# Fitting an antibody to a helix and loop on a bacteriocin immunity protein

How can an antibody cover exposed hydrophobic side chains while also satisfying the charges and backbone polar groups beside them? That is the problem posed by this site, a loop and its flanking helices on a bacteriocin immunity protein from Lactiplantibacillus.

Target sequence: MTTTAADLLQAIDTAYNDAEIQAEPELKERLMTAAKQLGDKKDYHKVAAELSQALKYWGMAHLHGPKALDAVYEATIEASRGLAYQKPYSTPKKA

Starting antibody Fv: VH: QVQLVQSGAEVKKPGASVKVSCKAFGYTFTDHYIHWVRQAPGQGLEWVGWIDPNLDLTNYAQKFQGRVTMTRDTSISTAYMELSRLRSDDTAVYYCARHRRFRGGFNIWGQGTMVTVSS VL: DIQMTQSPSSVSASVGDRVTIACRASESISKYLNWYQQRPGKAPQLLIYAASSLQSGVPSRFSGSGSGTDFTLTINSLQPEDFATYYCQQSKKLPATFGGGTKLEIK

Folding the sequences together gives this model.
């Protein structure tokens, strides 16, 4: 099953309105940016891939996060699986 | 069956390094975080750091910055912790533990690896 | 760093007793508190996450409660296998920090 751009946007909107996510400024900003990119008709596979990576990095800074992240994270993983999507580039590792 | 299996006990001299391994079984290794936690004899639990095996990203407790390196080899589902410039107060059992992304606690632990640092 | 204080440091009880262990955080951690059991010579095992959520496979005689700074682990009807050391751990922010432990001994 392939997540469409509309399905991804719905998942982002649901997460954005979650009270725990509203208390996390970086999560709000990342979700808002992704929603604006989808509204601007950017490639939704790329938007999904970039958002999923941002959420993974956020998770490495926090031991526990909002439950609402589960659904939006899964939506980004599903949406990034589309037709042969390739990541833009590797992020440098930090020690 | 989900489990983490650690390498065997080590005896080291002060100033040496130790590298402990933690092999994962029964789950997709890159889907979960791996934490390292130590316990000195008769003492409580102390968090050393963690790794996201998918991104190969780490975060260490300040106390260990500059002395610890956490790595992984995804082809054999194994995480590693290397601690350098050992001193006697590094003597402890070192555990690896699995943690689901974003939520939950450390739900699967390795059996522990005793590291003894003595002259 | 968030300091975690457990009390009591040890408790003696009999099989069948009800035991309560307290954990206090130096600042609010919302509900982001886990409990672990460690039997002698064994690795810790997760009992409770998010203050009150029972980990899969953990007997229902274990329960957790609390939010903010004050948290409680309750063990109803102690069994022989429950004599162990219990640790709380905050999971709100890095670094992860543990309480000093509570040793539950047979009376």
């Amino acid at each position: 099953m392939t997540t469409t751009a509309a399905d991804l946007l719905q998942a982002i909107d649901t997460a954005y309105n979650d009270a725990e996510i509203q208390a996390e400024p970086e999560l709000k900003e990342r979700l808002m940016t992704a929603a604006k990119q989808l509204g601007d008709k950017k490639d939704y596979h790329k938007v999904a891939a970039e958002l999923s990576q941002a959420l993974k990095y956020w998770g490495m800074a926090h031991l526990h996060g909002p439950k609402a992240l589960d659904a939006v994270y899964e939506a980004t993983i599903e949406a990034s699986r589309g037709l042969a999507y390739q990541k833009p580039y590797s992020t440098p590792k930090k020690a | 069956q989900v489990q983490l299996v650690q390498s065997g006990a080590e005896v080291k001299k002060p100033g040496a390094s130790v590298k402990v391994s933690c092999k994962a079984f029964g789950y997709t290794f890159t889907d979960h975080y791996i934490h390292w936690v130590r316990q000195a004899p008769g003492q409580g639990l102390e968090w050393v750091g963690w790794i996201d095996p998918n991104l190969d990203l780490t975060n260490y407790a300040q106390k260990f910055q500059g002395r610890v390196t956490m790595t992984r080899d995804t082809s054999i589902s194994t995480a590693y912790m290397e601690l350098s410039r050992l001193r006697s107060d590094d003597t402890a059992v070192y555990y690896c533990a699995r943690h689901r992304r974003f939520r939950g606690g450390f739900n699967i632990w390795g059996q522990g690896t005793m590291v003894t640092v003595s002259s | 760093d968030i300091q975690m204080t457990q009390s009591p440091s040890s408790v003696s009880a009999s099989v069948g007793d009800r035991v309560t262990i307290a954990c206090r955080a130096s600042e609010s951690i919302s509900k982001y508190l886990n409990w672990y059991q460690q039997r002698p010579g064994k690795a810790p095992q997760l009992l409770i996450y998010a203050a009150s959520s029972l980990q899969s496979g953990v007997p229902s005689r274990f329960s957790g409660s609390g939010s903010g700074t004050d948290f409680t682990l309750t063990i109803n009807s102690l069994q022989p296998e429950d004599f162990a050391t219990y640790y709380c751990q905050q999971s709100k922010k890095l670094p992860a920090t543990f309480g000093g432990g509570t040793k539950l001994e047979i009376k």

All structures and binding outcomes here are computed, and none is measured. Antibody residues are marked heavy or light and numbered sequentially along each chain, without an antibody numbering scheme. Each variant is compared with its parent, the best design so far.

## 1. Light S91L

If the parent acquires light S91L, which way does binding move? Downward, by prediction.

In CDR-L3, light S91 rests against target L63 and shares a backbone hydrogen bond with target H64. Leucine may crowd this close approach, though the variant cannot be placed reliably. The parent stays.

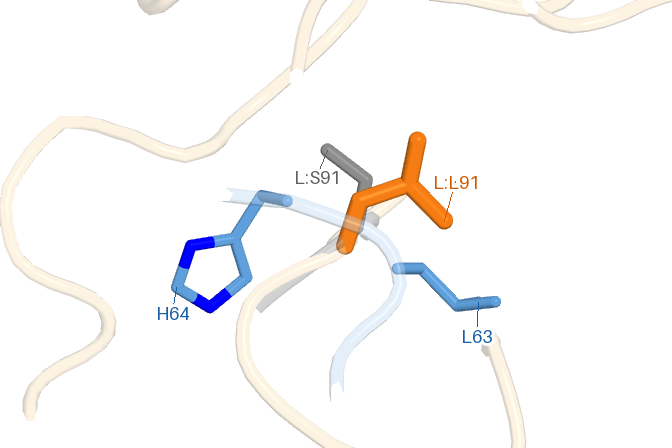
Light S91L beside target L63 and H64, with the old side chain gray, the new one orange and target residues blue. In every panel, a dashed line is a polar contact in that particular model; the text goes by what most predictions agree on, which may be fewer bonds.

## 2. Heavy H35Y

Does heavy H35Y make the antibody bind any differently? Yes, it is predicted to bind more weakly.

Heavy H35, in CDR-H1, only grazes target L63. A larger ring might disturb its neighbors, but without a dependable model of the complex the cause is uncertain. Histidine stays.

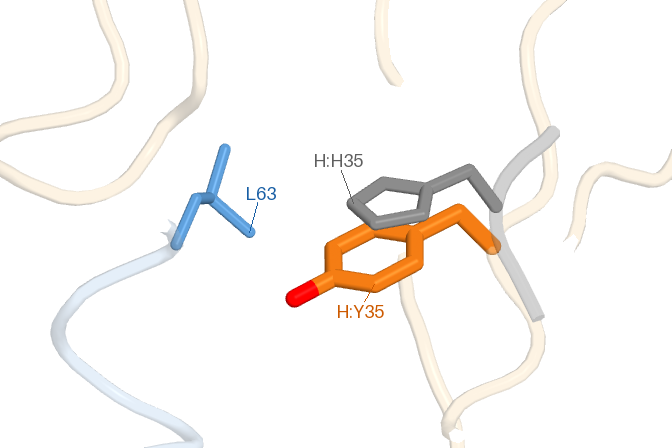
Heavy H35Y near target L63.

## 3. Heavy D52T

Does heavy D52T hurt binding? Yes, predicted binding suffers badly.

Heavy D52, in CDR-H2, lies against target M60, while the threonine variant has no clear binding geometry. Aspartate often braces loops through hydrogen bonds, a role that branched, neutral threonine may not fill. The mutation is dropped.

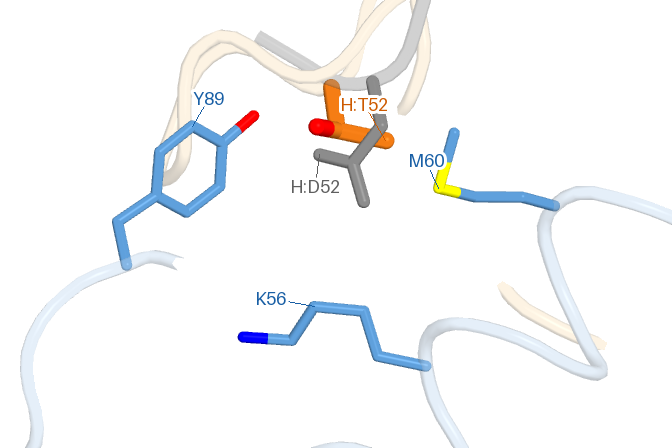
Heavy D52T with target K56, M60 and Y89.

## 4. Light Y32L

How does light Y32L change affinity? It is predicted to raise it.

This CDR-L1 position meets target H64 with either side chain. Elsewhere, heavy N54 gains a hydrogen bond to target K56 and heavy L55 reaches target Y57, while light S91 loses its backbone bond to target H64. The smaller leucine may let the antibody settle differently. This variant becomes the parent.

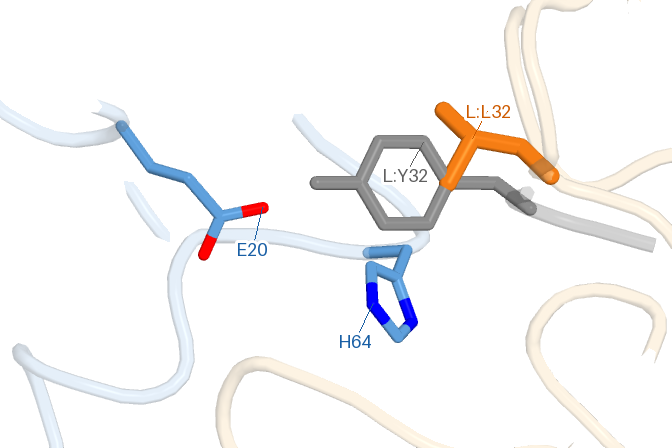
Light Y32L with target E20 and H64.

## 5. Heavy Y33M/H35W

Does heavy Y33M/H35W weaken or strengthen the association? It greatly weakens the modelled association.

In the parent, heavy Y33 covers target G59 and M60 and hydrogen-bonds to that glycine's backbone, while heavy H35 skims target L63. No trustworthy complex emerges for the variant. Methionine lacks the hydroxyl and tryptophan adds bulk, so either could be responsible. Neither is kept.

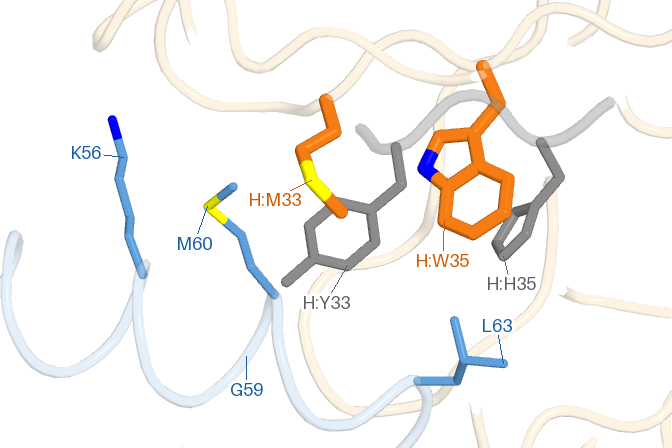
Heavy Y33M/H35W with target K56, G59, M60 and L63.

## 6. Heavy D56G

Would you expect heavy D56G to destabilize the complex? No, it is predicted to stabilize it.

Neither residue at this CDR-H2 position holds a lasting target contact. Heavy W50 gains contact with target H62, but heavy H99 loses its packing and hydrogen bond with target L63, and heavy G104 loses a backbone hydrogen bond to target H64. These changes do not explain the gain; perhaps glycine eases the loop's turn. The mutation is carried forward.

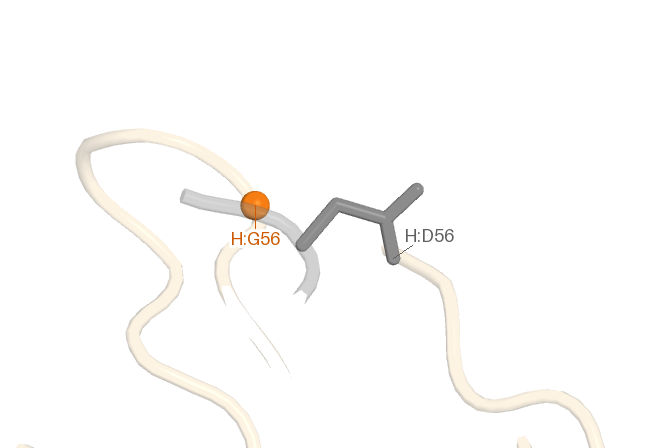
Heavy D56G, with no target residue close enough to draw.

## 7. Heavy Y33R/D52Y

Suppose the parent takes on heavy Y33R/D52Y: where does binding go? Sharply down, in the prediction.

Both original residues press against target M60, and the variant's placement is unresolved. A new positive charge and a bulky ring may spoil the surface around that methionine, though their effects cannot be separated. The parent stands.

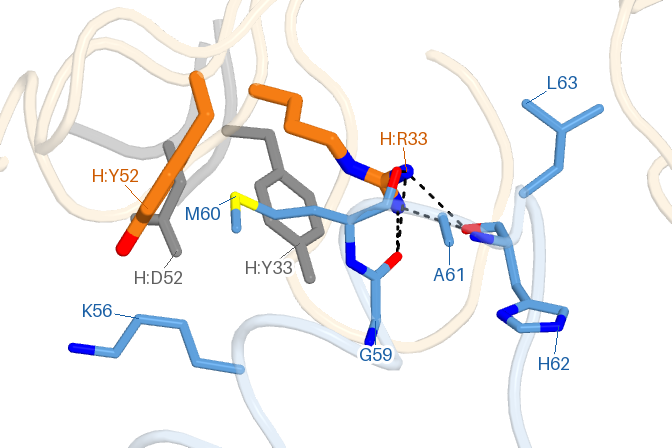
Heavy Y33R/D52Y with target K56 and G59 through L63.

## 8. Heavy R100K

Would heavy R100K alter how the antibody binds? Yes, weaker binding is expected.

Heavy R100, in CDR-H3, forms a salt bridge with target D70, which lysine scarcely reaches. Since the charge is preserved, arginine's length and forked hydrogen-bonding group probably matter. Arginine stays.

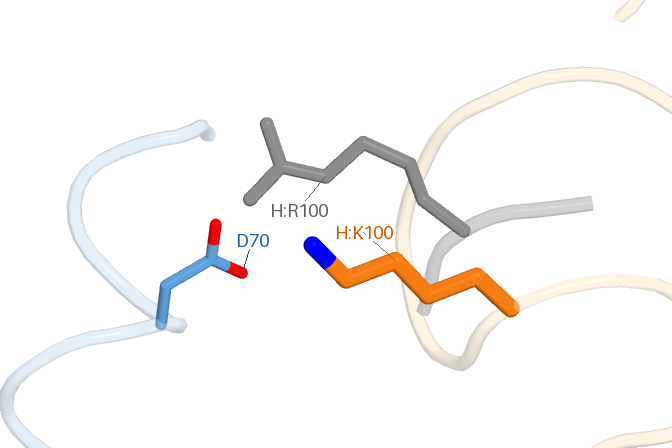
Heavy R100K beside target D70.

## 9. Heavy F102Y

Is binding harmed by heavy F102Y? Yes, the predicted loss is large.

Heavy F102, in CDR-H3, nestles among target G59, L69 and Y73, and its backbone hydrogen-bonds to that of target G65. The variant finds no convincing fit, perhaps because this hydrophobic hollow offers neither room nor a partner for a hydroxyl. Phenylalanine is retained.

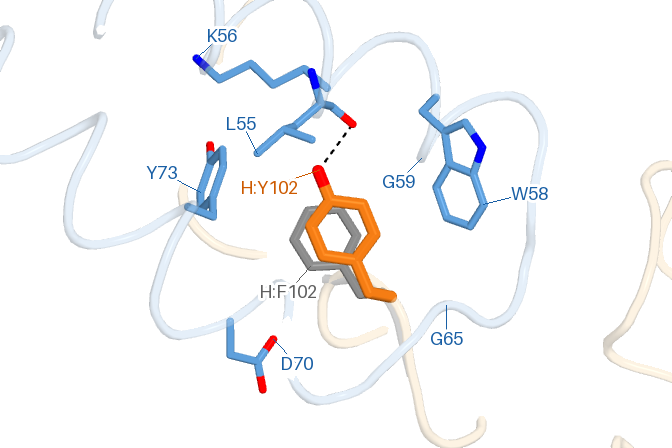
Heavy F102Y with target L55, G59, G65 and Y73.

## 10. Heavy F102R/light L32Y

What does heavy F102R/light L32Y do to affinity? It lowers predicted affinity steeply.

In the parent, heavy F102 fills the hollow and light L32 meets target H64; the new contacts cannot be assigned. Burying a charge is probably costly, and the light mutation reverses an earlier gain, so both may contribute. Both are discarded.

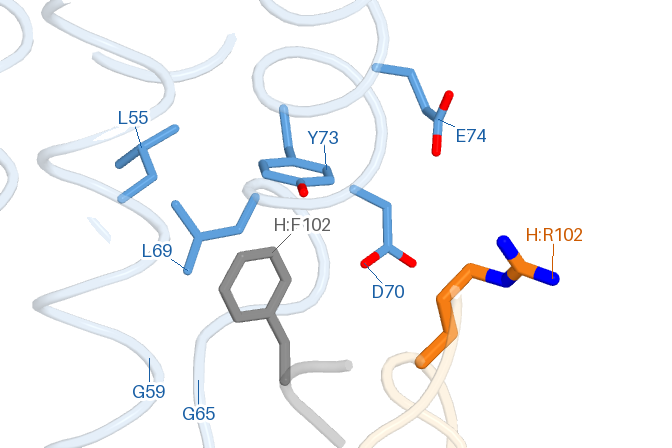
Heavy F102R, with the variant laid onto the earlier design's pose, among target G59, L69, D70 and Y73.

## 11. Light K93V

Is the association stronger or weaker with light K93V? It is computed to be weaker.

Lysine and valine alike only brush target L63 from CDR-L3, and heavy H99 regains contact with that leucine. The contacts do not account for the decline. Lysine stays.

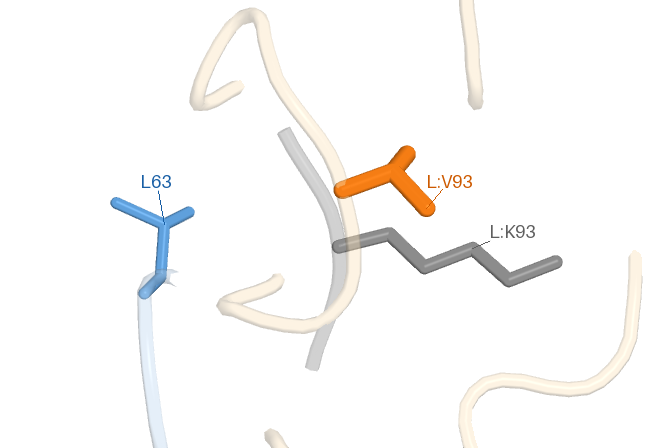
Light K93V near target L63.

## 12. Heavy R103N

Should heavy R103N destabilize the complex? Yes, severe destabilization is predicted.

Heavy R103, in CDR-H3, runs along target H64 and K67 and forms a salt bridge with target D70. Short, neutral asparagine seems unable to replace that combination, although its contacts remain uncertain. The parent is unchanged.

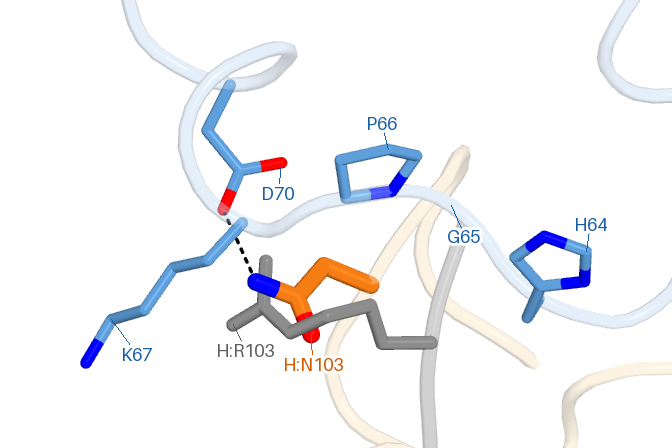
Heavy R103N with target H64, K67 and D70.

## 13. Heavy N54D/T58A

With heavy N54D/T58A added, which way does binding shift? Upward, by prediction.

In CDR-H2, heavy position 54 still lies against target K56, and its hydrogen bond becomes a salt bridge. Heavy position 58 hardly meets target M60 before or after. Light S91 gains contact with target L63 as light A96 loses it. The charge pair is a plausible cause, but neither mutation is tested alone. Both enter the parent.

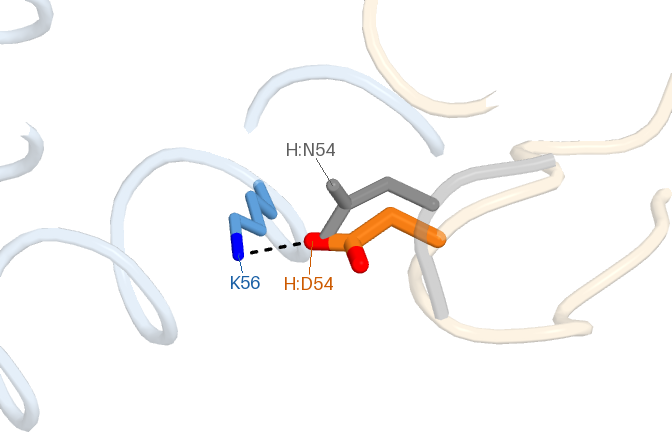
Heavy N54D beside target K56.

## 14. Heavy W50L/A58L

Does the heavy W50L/A58L variant bind differently from its parent? Yes, far more weakly in the prediction.

Heavy W50 spans target M60 and L63, whereas leucine reaches only the methionine. Heavy position 58 remains peripheral. Heavy Y33 gains packing and hydrogen bonds along the target backbone, but heavy D54 and L55 lose packing on target K56 and Y57 respectively, and heavy N59 loses its bond to the target M60 backbone. Losing the broad ring may loosen CDR-H2, though the second mutation could contribute. Neither is kept.

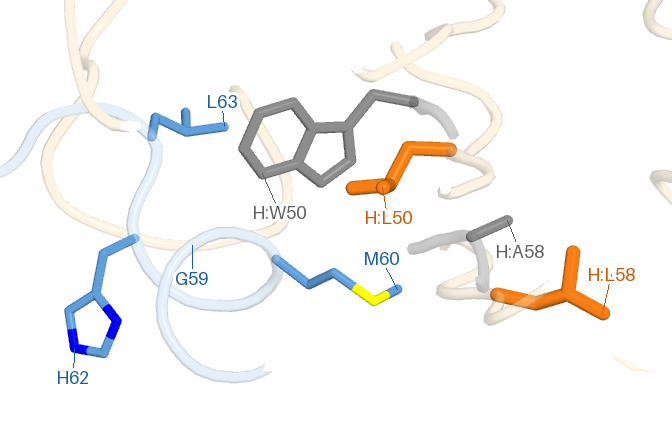
Heavy W50L/A58L with target G59, M60, H62 and L63.

## 15. Heavy F102I

Does heavy F102I cost any binding? Yes, a great deal is predicted to be lost.

Replacing the ring that sits against target G59, L69 and Y73 leaves no well-defined complex. Isoleucine is hydrophobic too, so this result and the earlier substitutions suggest that the hollow needs a side chain both flat and nonpolar. The parent stays.

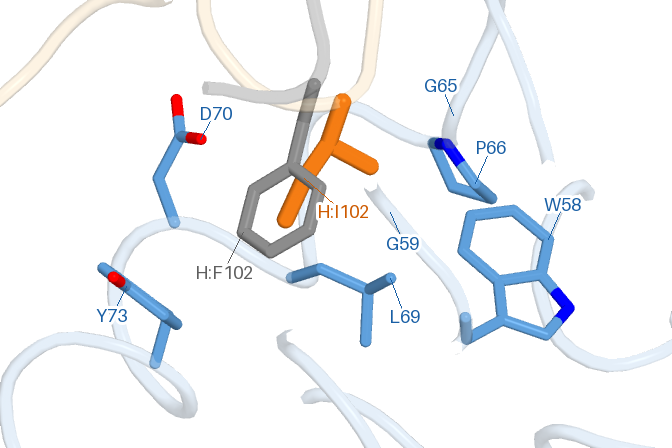
Heavy F102I with target G59, G65, L69 and Y73.

## The resulting design

The best design carries light Y32L and heavy N54D/D56G/T58A. It is predicted to bind far better than the starting antibody, through a confidently modelled interface.

Final sequence: VH: QVQLVQSGAEVKKPGASVKVSCKAFGYTFTDHYIHWVRQAPGQGLEWVGWIDPDLGLANYAQKFQGRVTMTRDTSISTAYMELSRLRSDDTAVYYCARHRRFRGGFNIWGQGTMVTVSS VL: DIQMTQSPSSVSASVGDRVTIACRASESISKLLNWYQQRPGKAPQLLIYAASSLQSGVPSRFSGSGSGTDFTLTINSLQPEDFATYYCQQSKKLPATFGGGTKLEIK

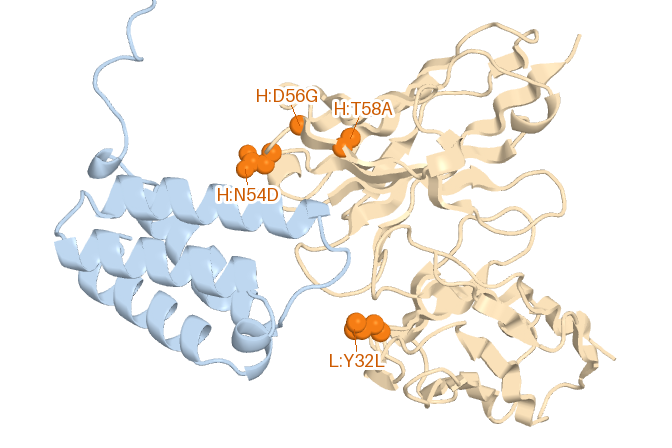
The final complex, with the target pale blue, the antibody pale orange and side chains that differ from the start as orange spheres.

## What this target wants

In CDR-H3, the predictions favor phenylalanine at heavy 102, against target G59, L69 and Y73, with arginines at heavy 100 and 103 reaching target D70. Around target M60 they favor keeping heavy D52 and, on evidence from paired mutations, aromatic heavy Y33 and W50, the latter also covering target L63.

At the edges, they favor leucine at light 32 beside target H64, glycine at heavy 56, and probably aspartate at heavy 54 facing target K56.

They argue against extra bulk at light 91 or heavy 35, valine at light 93, and shortening either arginine that pairs with target D70. Even conservative swaps, such as lysine at heavy 100 or tyrosine at heavy 102, lower predicted binding.